User: What surface does this antibody Fv cover on its target, a VOC family protein from the Terrabacteria group?

Target: MQVMAMLPAADVGRAKDWYHRMLDLTPVEETENGDAWFETGGTKFLVYGSAFAGANQATAASVAVDDFEATISVLKSRGATFEDYDFGDELRTVDGVFTTPEGDMVAWLKDSEGNILAIMKPA

Starting antibody: VH: QVQLVQSGAEVKKPGASVKVSCKAFGYTFGIYLIHWVRQAPGQGLEWVGWIILQLRYTRYAQKFQGRVTMTRDTSISTAYMELSRLRSDDTAVYYCARSDFLDRYILDSWGQGTMVTVSS VL: DIQMTQSPSSVSASVGDRVTIACQASQYIDNYLNWYQQRPGKAPQLLIYAASSLQSGVPSRFSGSGSGTDFTLTINSLQPEDFATYYCQQGYPGSPTFGGGTKLEIK

The predicted pose of the binder on its target:
């Protein structure tokens, strides 16, 4: 059984451009409705049209990477702006990066449609 | 919809330890806190702590600091709570519950509960 | 820790009645207040988050209001399946805490 992410978009064309520019992804399949299937790391996800895109304030998907600093640097060079959070001692980003007491790192950014993506270094 | 499934009931003697598991099924692409909340018979809900499923980060209620350890195995989407030096007043149903890390305390999915009975 | 005081501790009501349950925080918690329903022998289920936002799948007869320190859960037109215990819970930064519960018994 394989579970796949479903990411809503107000403008699927804009979202496809964002995923191409930011993550170097091109759809593996497009539906008749214009929705786009992507695949990376053996995992598929769908970007689909929805009037309710951008309403979710939770993390929509996580991207595990081998080299966290290099990935953040590349995304910044491609124009990414990472979210800053200050929820006190529990979660406070520094220059867009949260580091756990154990040294694990995560950063959050929004795609063009407002979906929150987390970039993290695998434990 | 995320489904949380917990390990079965446990009967323990005072002074022992118990380890309860909570496996997440379904759509789990975010960064999630797995909370542990207990309920003694006929009593209300008491928060024990949380662990992030995807990262090494935990927080425990002060009452349980030093007796509780929360761990996880990301390969099987499972969180664990271990409570040591058990006392009779640790007898309770132990629930796991999920929240998103950015919405830390909205417990939107709950496991079925695990009864832990501590008796001599 | 922020203490949460629920009232009443129990209430008996008839099907069709309107029931109001109060929850008071010991300090300011903005709208970081959630409500849960727990049916006998079952796990709690989220009803309302952020004081007034209805969780998906929850009937519209449930509503929440309040901010700051004083919060209310209202059940309009009580149904037999609403027989349960209700808990408020604050989610302000720090450690979450629960109210003592309100047991709703249907006459």
């Amino acid at each position: 059984m394989q579970v796949m992410a479903m990411l809503p978009a107000a403008d699927v064309g804009r979202a496809k451009d964002w995923y191409h520019r930011m993550l170097d992804l091109t759809p593996v399949e497009e539906t008749e409705n214009g929705d786009a299937w992507f695949e990376t790391g053996g995992t598929k996800f769908l970007v689909y049209g929805s009037a309710f895109a951008g309403a979710n304030q939770a993390t929509a998907a996580s991207v595990a990477v081998d080299d966290f600093e290099a990935t953040i640097s590349v995304l910044k060079s491609r124009g990414a702006t990472f979210e800053d959070y200050d929820f006190g001692d529990e979660l406070r980003t520094v220059d867009g990066v949260f580091t756990t007491p154990e040294g694990d790192m995560v950063a959050w950014l929004k795609d063009s449609e407002g979906n929150i993506l987390a970039i993290m270094k695998p434990a | 919809q995320v489904q949380l499934v917990q390990s079965g009931a446990e009967v323990k003697k005072p002074g022992a330890s118990v380890k309860v598991s909570c496996k997440a099924f379904g759509y789990t692409f975010g960064i999630y806190l797995i909370h542990w909340v207990r309920q003694a018979p006929g009593q209300g809900l008491e928060w024990v702590g949380w662990i992030i499923l995807q990262l090494r980060y935990t927080r425990y209620a002060q009452k349980f600091q030093g007796r509780v350890t929360m761990t996880r195995d990301t390969s099987i989407s499972t969180a664990y709570m271990e409570l040591s030096r058990l006392r009779s007043d640790d007898t309770a149903v132990y629930y796991c519950a999920r929240s998103d890390f950015l919405d830390r305390y909205i417990l939107d999915s709950w496991g079925q509960g695990t009864m832990v009975t501590v008796s001599s | 820790d922020i203490q949460m005081t629920q009232s009443p501790s129990s209430v008996s009501a008839s099907v069709g009645d309107r029931v109001t349950i109060a929850c008071q925080a010991s300090q300011y918690i903005d709208n970081y207040l959630n409500w849960y329903q727990q049916r006998p022998g079952k796990a709690p289920q989220l009803l309302i988050y952020a004081a007034s936002s209805l969780q998906s799948g929850v009937p519209s007869r449930f509503s929440g209001s309040g901010s700051g320190t004083d919060f209310t859960l209202t059940i309009n037109s009580l149904q037999p399946e609403d027989f349960a215990t209700y808990y408020c819970q604050q989610g302000y930064p720090g450690s979450p805490t629960f109210g003592g519960g309100t047991k709703l018994e249907i006459k």

Model: It covers largely hydrophobic strands bearing L91, F98, W108 and M120, with acidic E90, E102 and D104 nearby. Antibody residues are marked heavy-chain or light-chain and numbered sequentially along each chain; all others are the target's. All structures and binding outcomes here are computed, with no experiments behind them.

User: What does heavy-chain F to Y at position 101 do?

Model: This CDR-H3 phenylalanine rests against L91, F98 and W108. Tyrosine is predicted to diminish binding sharply. No reliable pose emerges, but the hydrophobic patch may have neither room nor a partner for the hydroxyl.

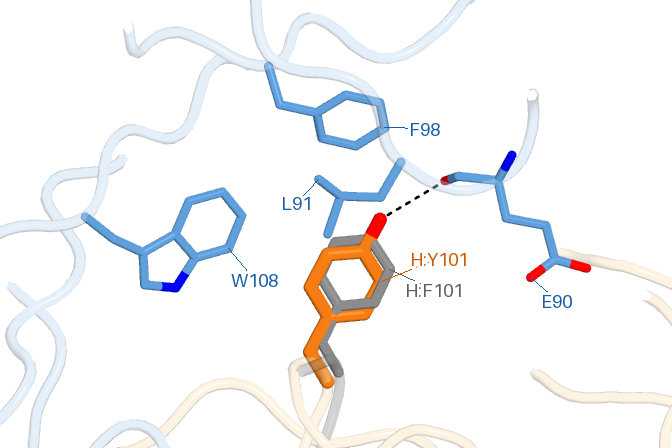
Heavy-chain F (gray) to Y (orange) at position 101, with target L91, F98 and W108 in blue. The close-ups each come from a single predicted structure, whose polar contacts are dashed; a bond that most other predictions lack is treated as absent in the text.

User: And heavy-chain R to F at position 56 with D to Y at position 100?

Model: The arginine forms a salt bridge with D104 and hydrogen bonds with T100 and E102; the aspartate bonds to the T59 backbone. Predicted binding is greatly reduced. The antibody cannot be placed confidently, and either loss of polar contacts could be responsible.

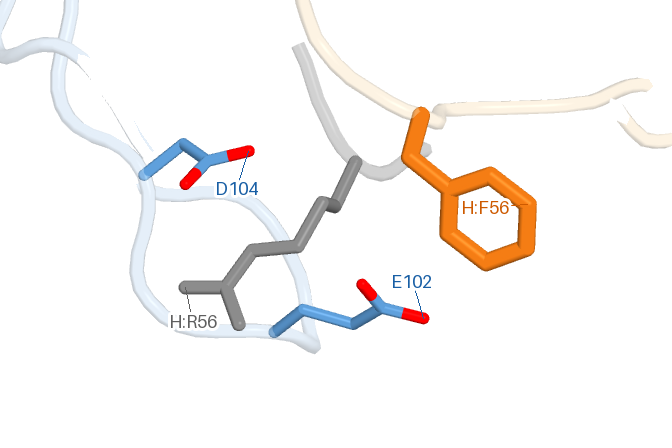
Heavy-chain R to F at position 56, beside E102 and D104.

User: What about light-chain P to S at position 93?

Model: This CDR-L3 proline grazes F87 and E90. The change is predicted to be tolerated, and the parent sequence stays. Serine makes no lasting contact, suggesting a peripheral position.

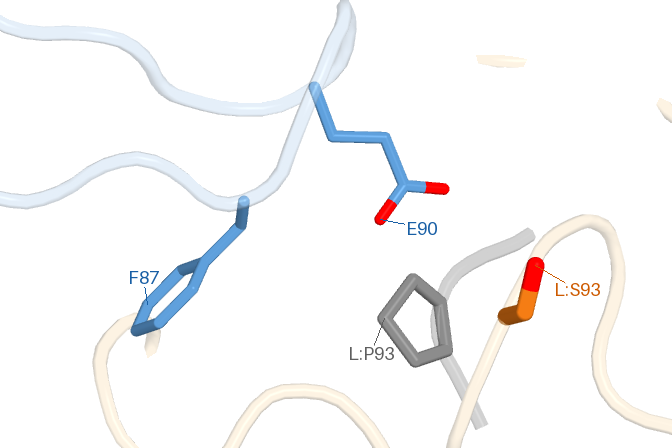
Light-chain P to S at position 93, near F87 and E90.

User: Heavy-chain Y to N at position 57?

Model: This CDR-H2 tyrosine lies against E90, F98, T100 and P101 and hydrogen-bonds to the D89 and E90 backbones. The variant is a large predicted loss. There is no dependable pose, though asparagine is probably too small and polar to cover that surface.

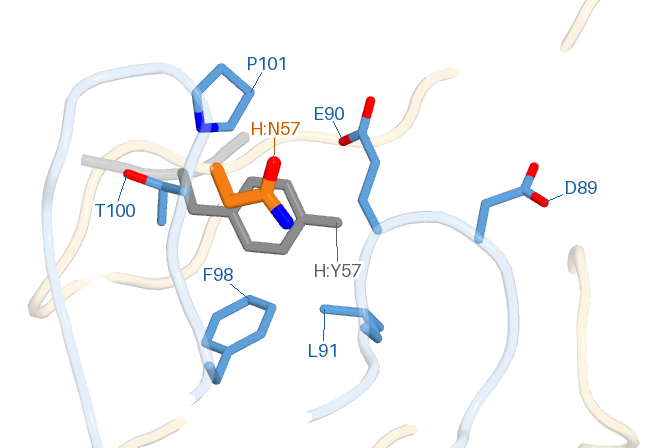
Heavy-chain Y to N at position 57, among E90, F98 and P101.

User: How does heavy-chain F to I at position 101 fare?

Model: Replacing the ring that meets L91, F98 and W108 is predicted to boost binding, and this variant becomes the parent sequence. Isoleucine keeps L91 and W108, although heavy-chain Y57 loses its D89 bond and heavy-chain R59 its E90 salt bridge. A compact, nonpolar side chain may fit this patch better.

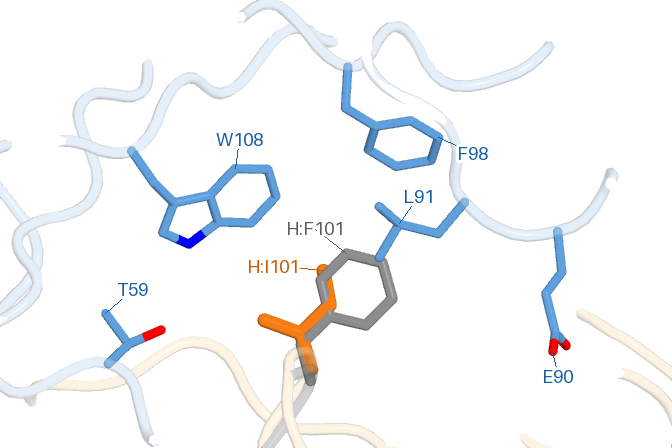
Heavy-chain F to I at position 101, with L91, F98 and W108.

User: What of heavy-chain R to H at position 56 with Y to L at position 57?

Model: The arginine engages T100, E102 and D104, while the tyrosine spans E90, F98, T100 and P101. Predicted binding is essentially unchanged, so neither change is kept. Histidine hydrogen-bonds to D104 and touches E102 and A123, while leucine meets only E90. Heavy-chain R59 regains its salt bridge, perhaps offsetting lost packing.

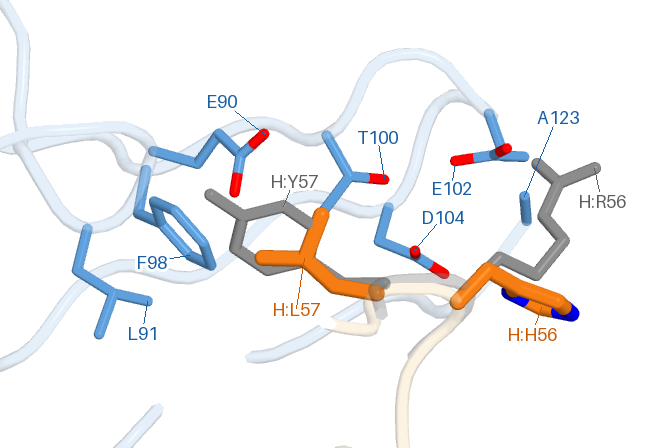
Heavy-chain R to H at position 56 and Y to L at position 57, near E90 and D104.

User: And heavy-chain I to V at position 31?

Model: This CDR-H1 isoleucine sits against V106, A118 and M120. Valine is predicted to destabilize the complex. One carbon shorter, it only brushes T59, S62, A118 and M120, so reach seems to matter.

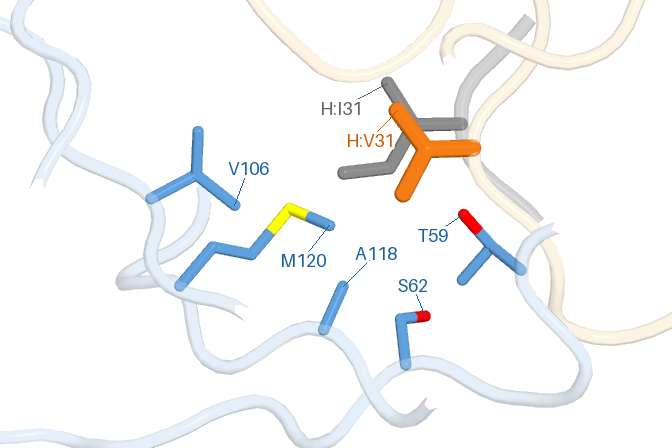
Heavy-chain I to V at position 31, facing V106, A118 and M120.

User: What about heavy-chain D to L at position 103 with light-chain G to S at position 94?

Model: The aspartate skims Q57 and A58, and the glycine backbone hydrogen-bonds to E90. Predicted binding is improved, and both changes enter the parent sequence. Leucine settles against Q57 and A58, while serine loses the E90 bond. Better packing by leucine is a plausible cause, but neither change is seen alone.

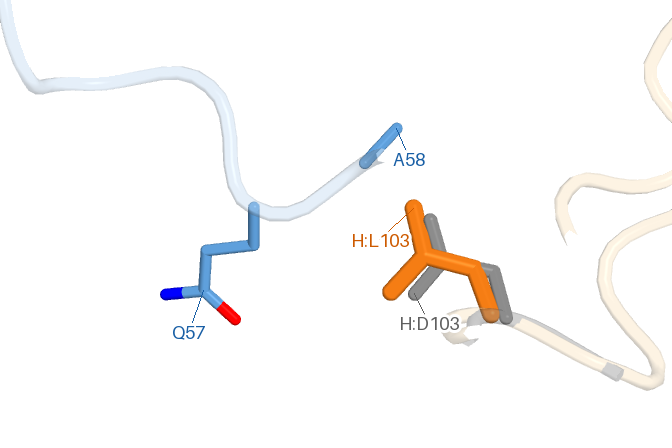
Heavy-chain D to L at position 103, beside Q57 and A58.

User: Heavy-chain T to K at position 58?

Model: The threonine has no consistent contact with the target. Lysine is predicted to be advantageous and is carried forward. It only grazes E102, but its positive charge may suit this acidic loop. Neighbors also shift: heavy-chain L55 reaches P122, and heavy-chain R56 bonds to the A123 backbone while losing its D104 salt bridge.

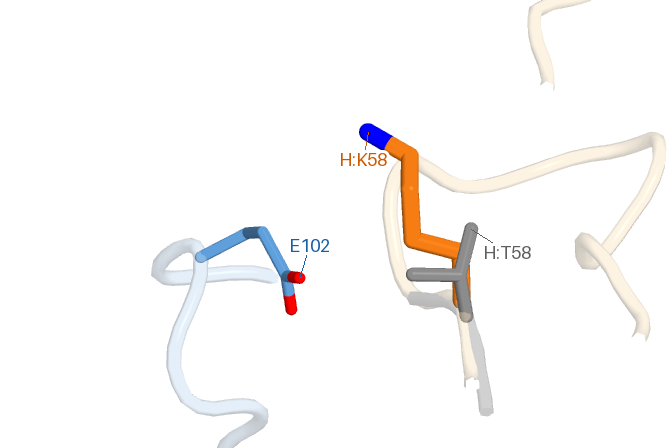
Heavy-chain T to K at position 58, near E102.

User: What happens with heavy-chain Y to F at position 57?

Model: The tyrosine now covers E90, F98, T100, P101 and E102, with hydrogen bonds to the E90 backbone and D104. Predicted binding is reduced. Phenylalanine keeps most of the packing but neither bond, suggesting that the hydroxyl helps anchor the ring.

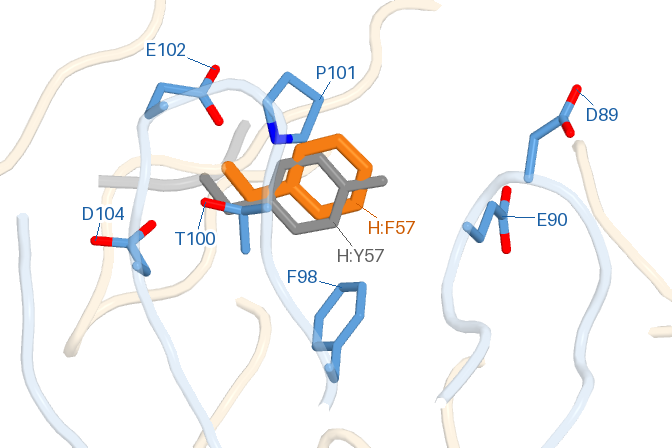
Heavy-chain Y to F at position 57, with E90, F98 and D104.

User: And heavy-chain W to R at position 50 with L to R at position 55?

Model: The tryptophan leans on E90, and the leucine on D104 and P122. The pair is predicted to be severely damaging, with no trustworthy pose. Despite the nearby acids, two arginines may pack poorly or crowd an already positive loop; their separate effects are unknown.

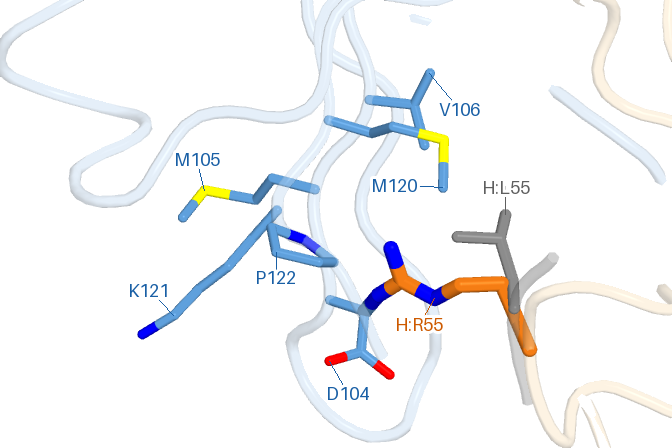
Heavy-chain L to R at position 55, near D104 and P122.

User: How about heavy-chain Y to L at position 57 alone?

Model: This removes the ring covering F98, T100, P101 and E102, along with its bond to E90. The result is a predicted loss. Leucine retains only F98 and P101, probably too little coverage. Its earlier tolerance may depend on the accompanying histidine or the different parent sequence.

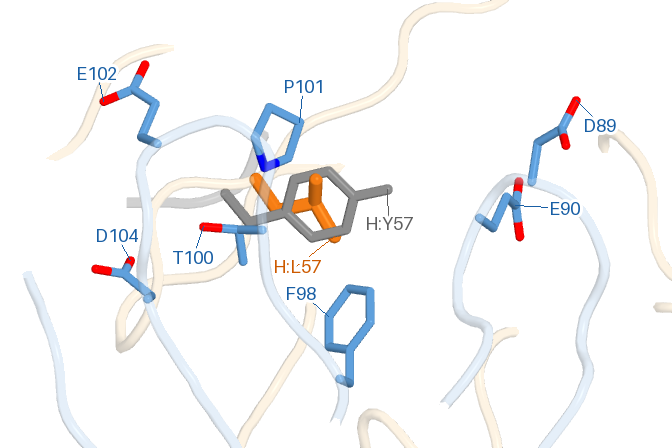
Heavy-chain Y to L at position 57, among E90, F98 and P101.

User: Heavy-chain W to N at position 50?

Model: The tryptophan's target partner is E90. Asparagine is predicted to destabilize the complex strongly. It makes no sustained contact, and contacts shift at heavy-chain positions 31, 55 and 56, so the large ring may also brace the binding loops.

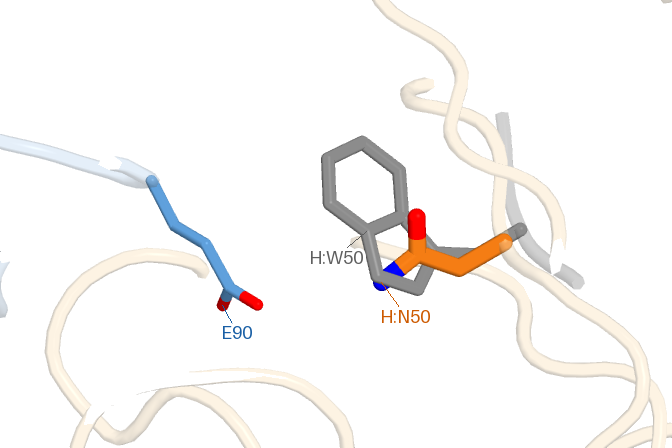
Heavy-chain W to N at position 50, beside E90.

User: What does heavy-chain R to Y at position 59 do?

Model: In the current parent sequence, this arginine lies against E90 and forms a salt bridge with it. The change is predicted to diminish binding. Tyrosine still touches E90 but cannot pair with its charge, the likely cost.

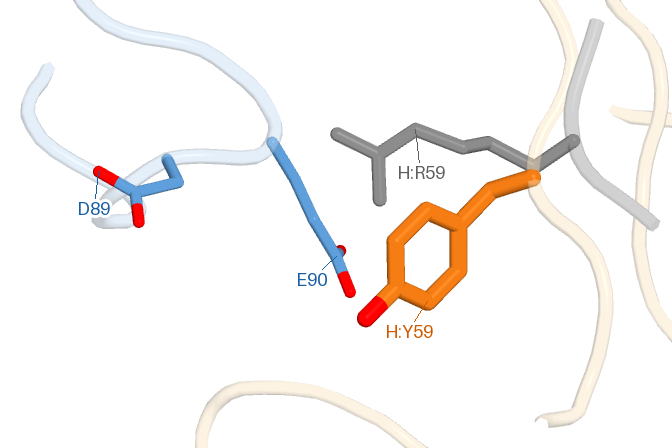
Heavy-chain R to Y at position 59, near D89 and E90.

User: And heavy-chain I to L at position 31 with L to F at position 55?

Model: The isoleucine contacts S62, A118 and M120, and the leucine D104 and P122. Predicted binding is about the same, so the parent sequence stands. Heavy-chain L31 keeps only M120, while heavy-chain F55 adds V106 and M120; the effects may cancel.

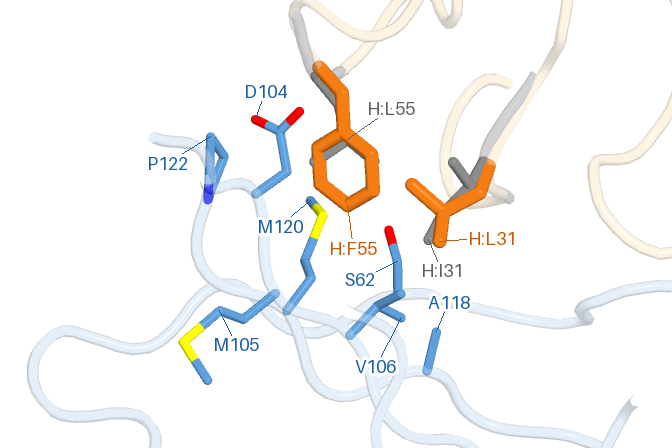
Heavy-chain I to L at position 31 and L to F at position 55, around V106 and M120.

User: Which variant ranks highest overall?

Model: The one carrying heavy-chain K58, I101 and L103 with light-chain S94: VH: QVQLVQSGAEVKKPGASVKVSCKAFGYTFGIYLIHWVRQAPGQGLEWVGWIILQLRYKRYAQKFQGRVTMTRDTSISTAYMELSRLRSDDTAVYYCARSDILLRYILDSWGQGTMVTVSS VL: DIQMTQSPSSVSASVGDRVTIACQASQYIDNYLNWYQQRPGKAPQLLIYAASSLQSGVPSRFSGSGSGTDFTLTINSLQPEDFATYYCQQGYPSSPTFGGGTKLEIK

Its predicted binding is greatly improved over the start, with moderate confidence in the modelled interface.

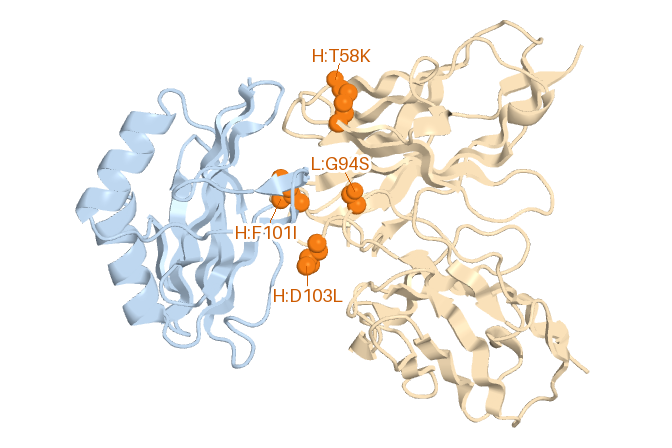
The final complex, with the target pale blue, the antibody pale orange and changed side chains as orange spheres.

User: What does this target want from a binder?

Model: The predictions favor aliphatic side chains at heavy-chain I101, against L91 and W108, at heavy-chain I31, against A118 and M120, and possibly at heavy-chain L103. Heavy-chain F29 and L102 add hydrophobic contacts, though no variant probes them.

Around E90, they favor the bulk of heavy-chain W50, the ring and hydroxyl of heavy-chain Y57, and the charge of heavy-chain R59; heavy-chain R104 and Y105 also engage this glutamate. Near E102, they prefer lysine at heavy-chain position 58.

On the heavy chain, they argue against tyrosine at 101, shortening 31, small polar residues at 50 or 57, and losing the charge at 59. Paired aromatics at 56 and 100 are also a predicted loss, as are paired arginines at 50 and 55, even beside an acidic surface.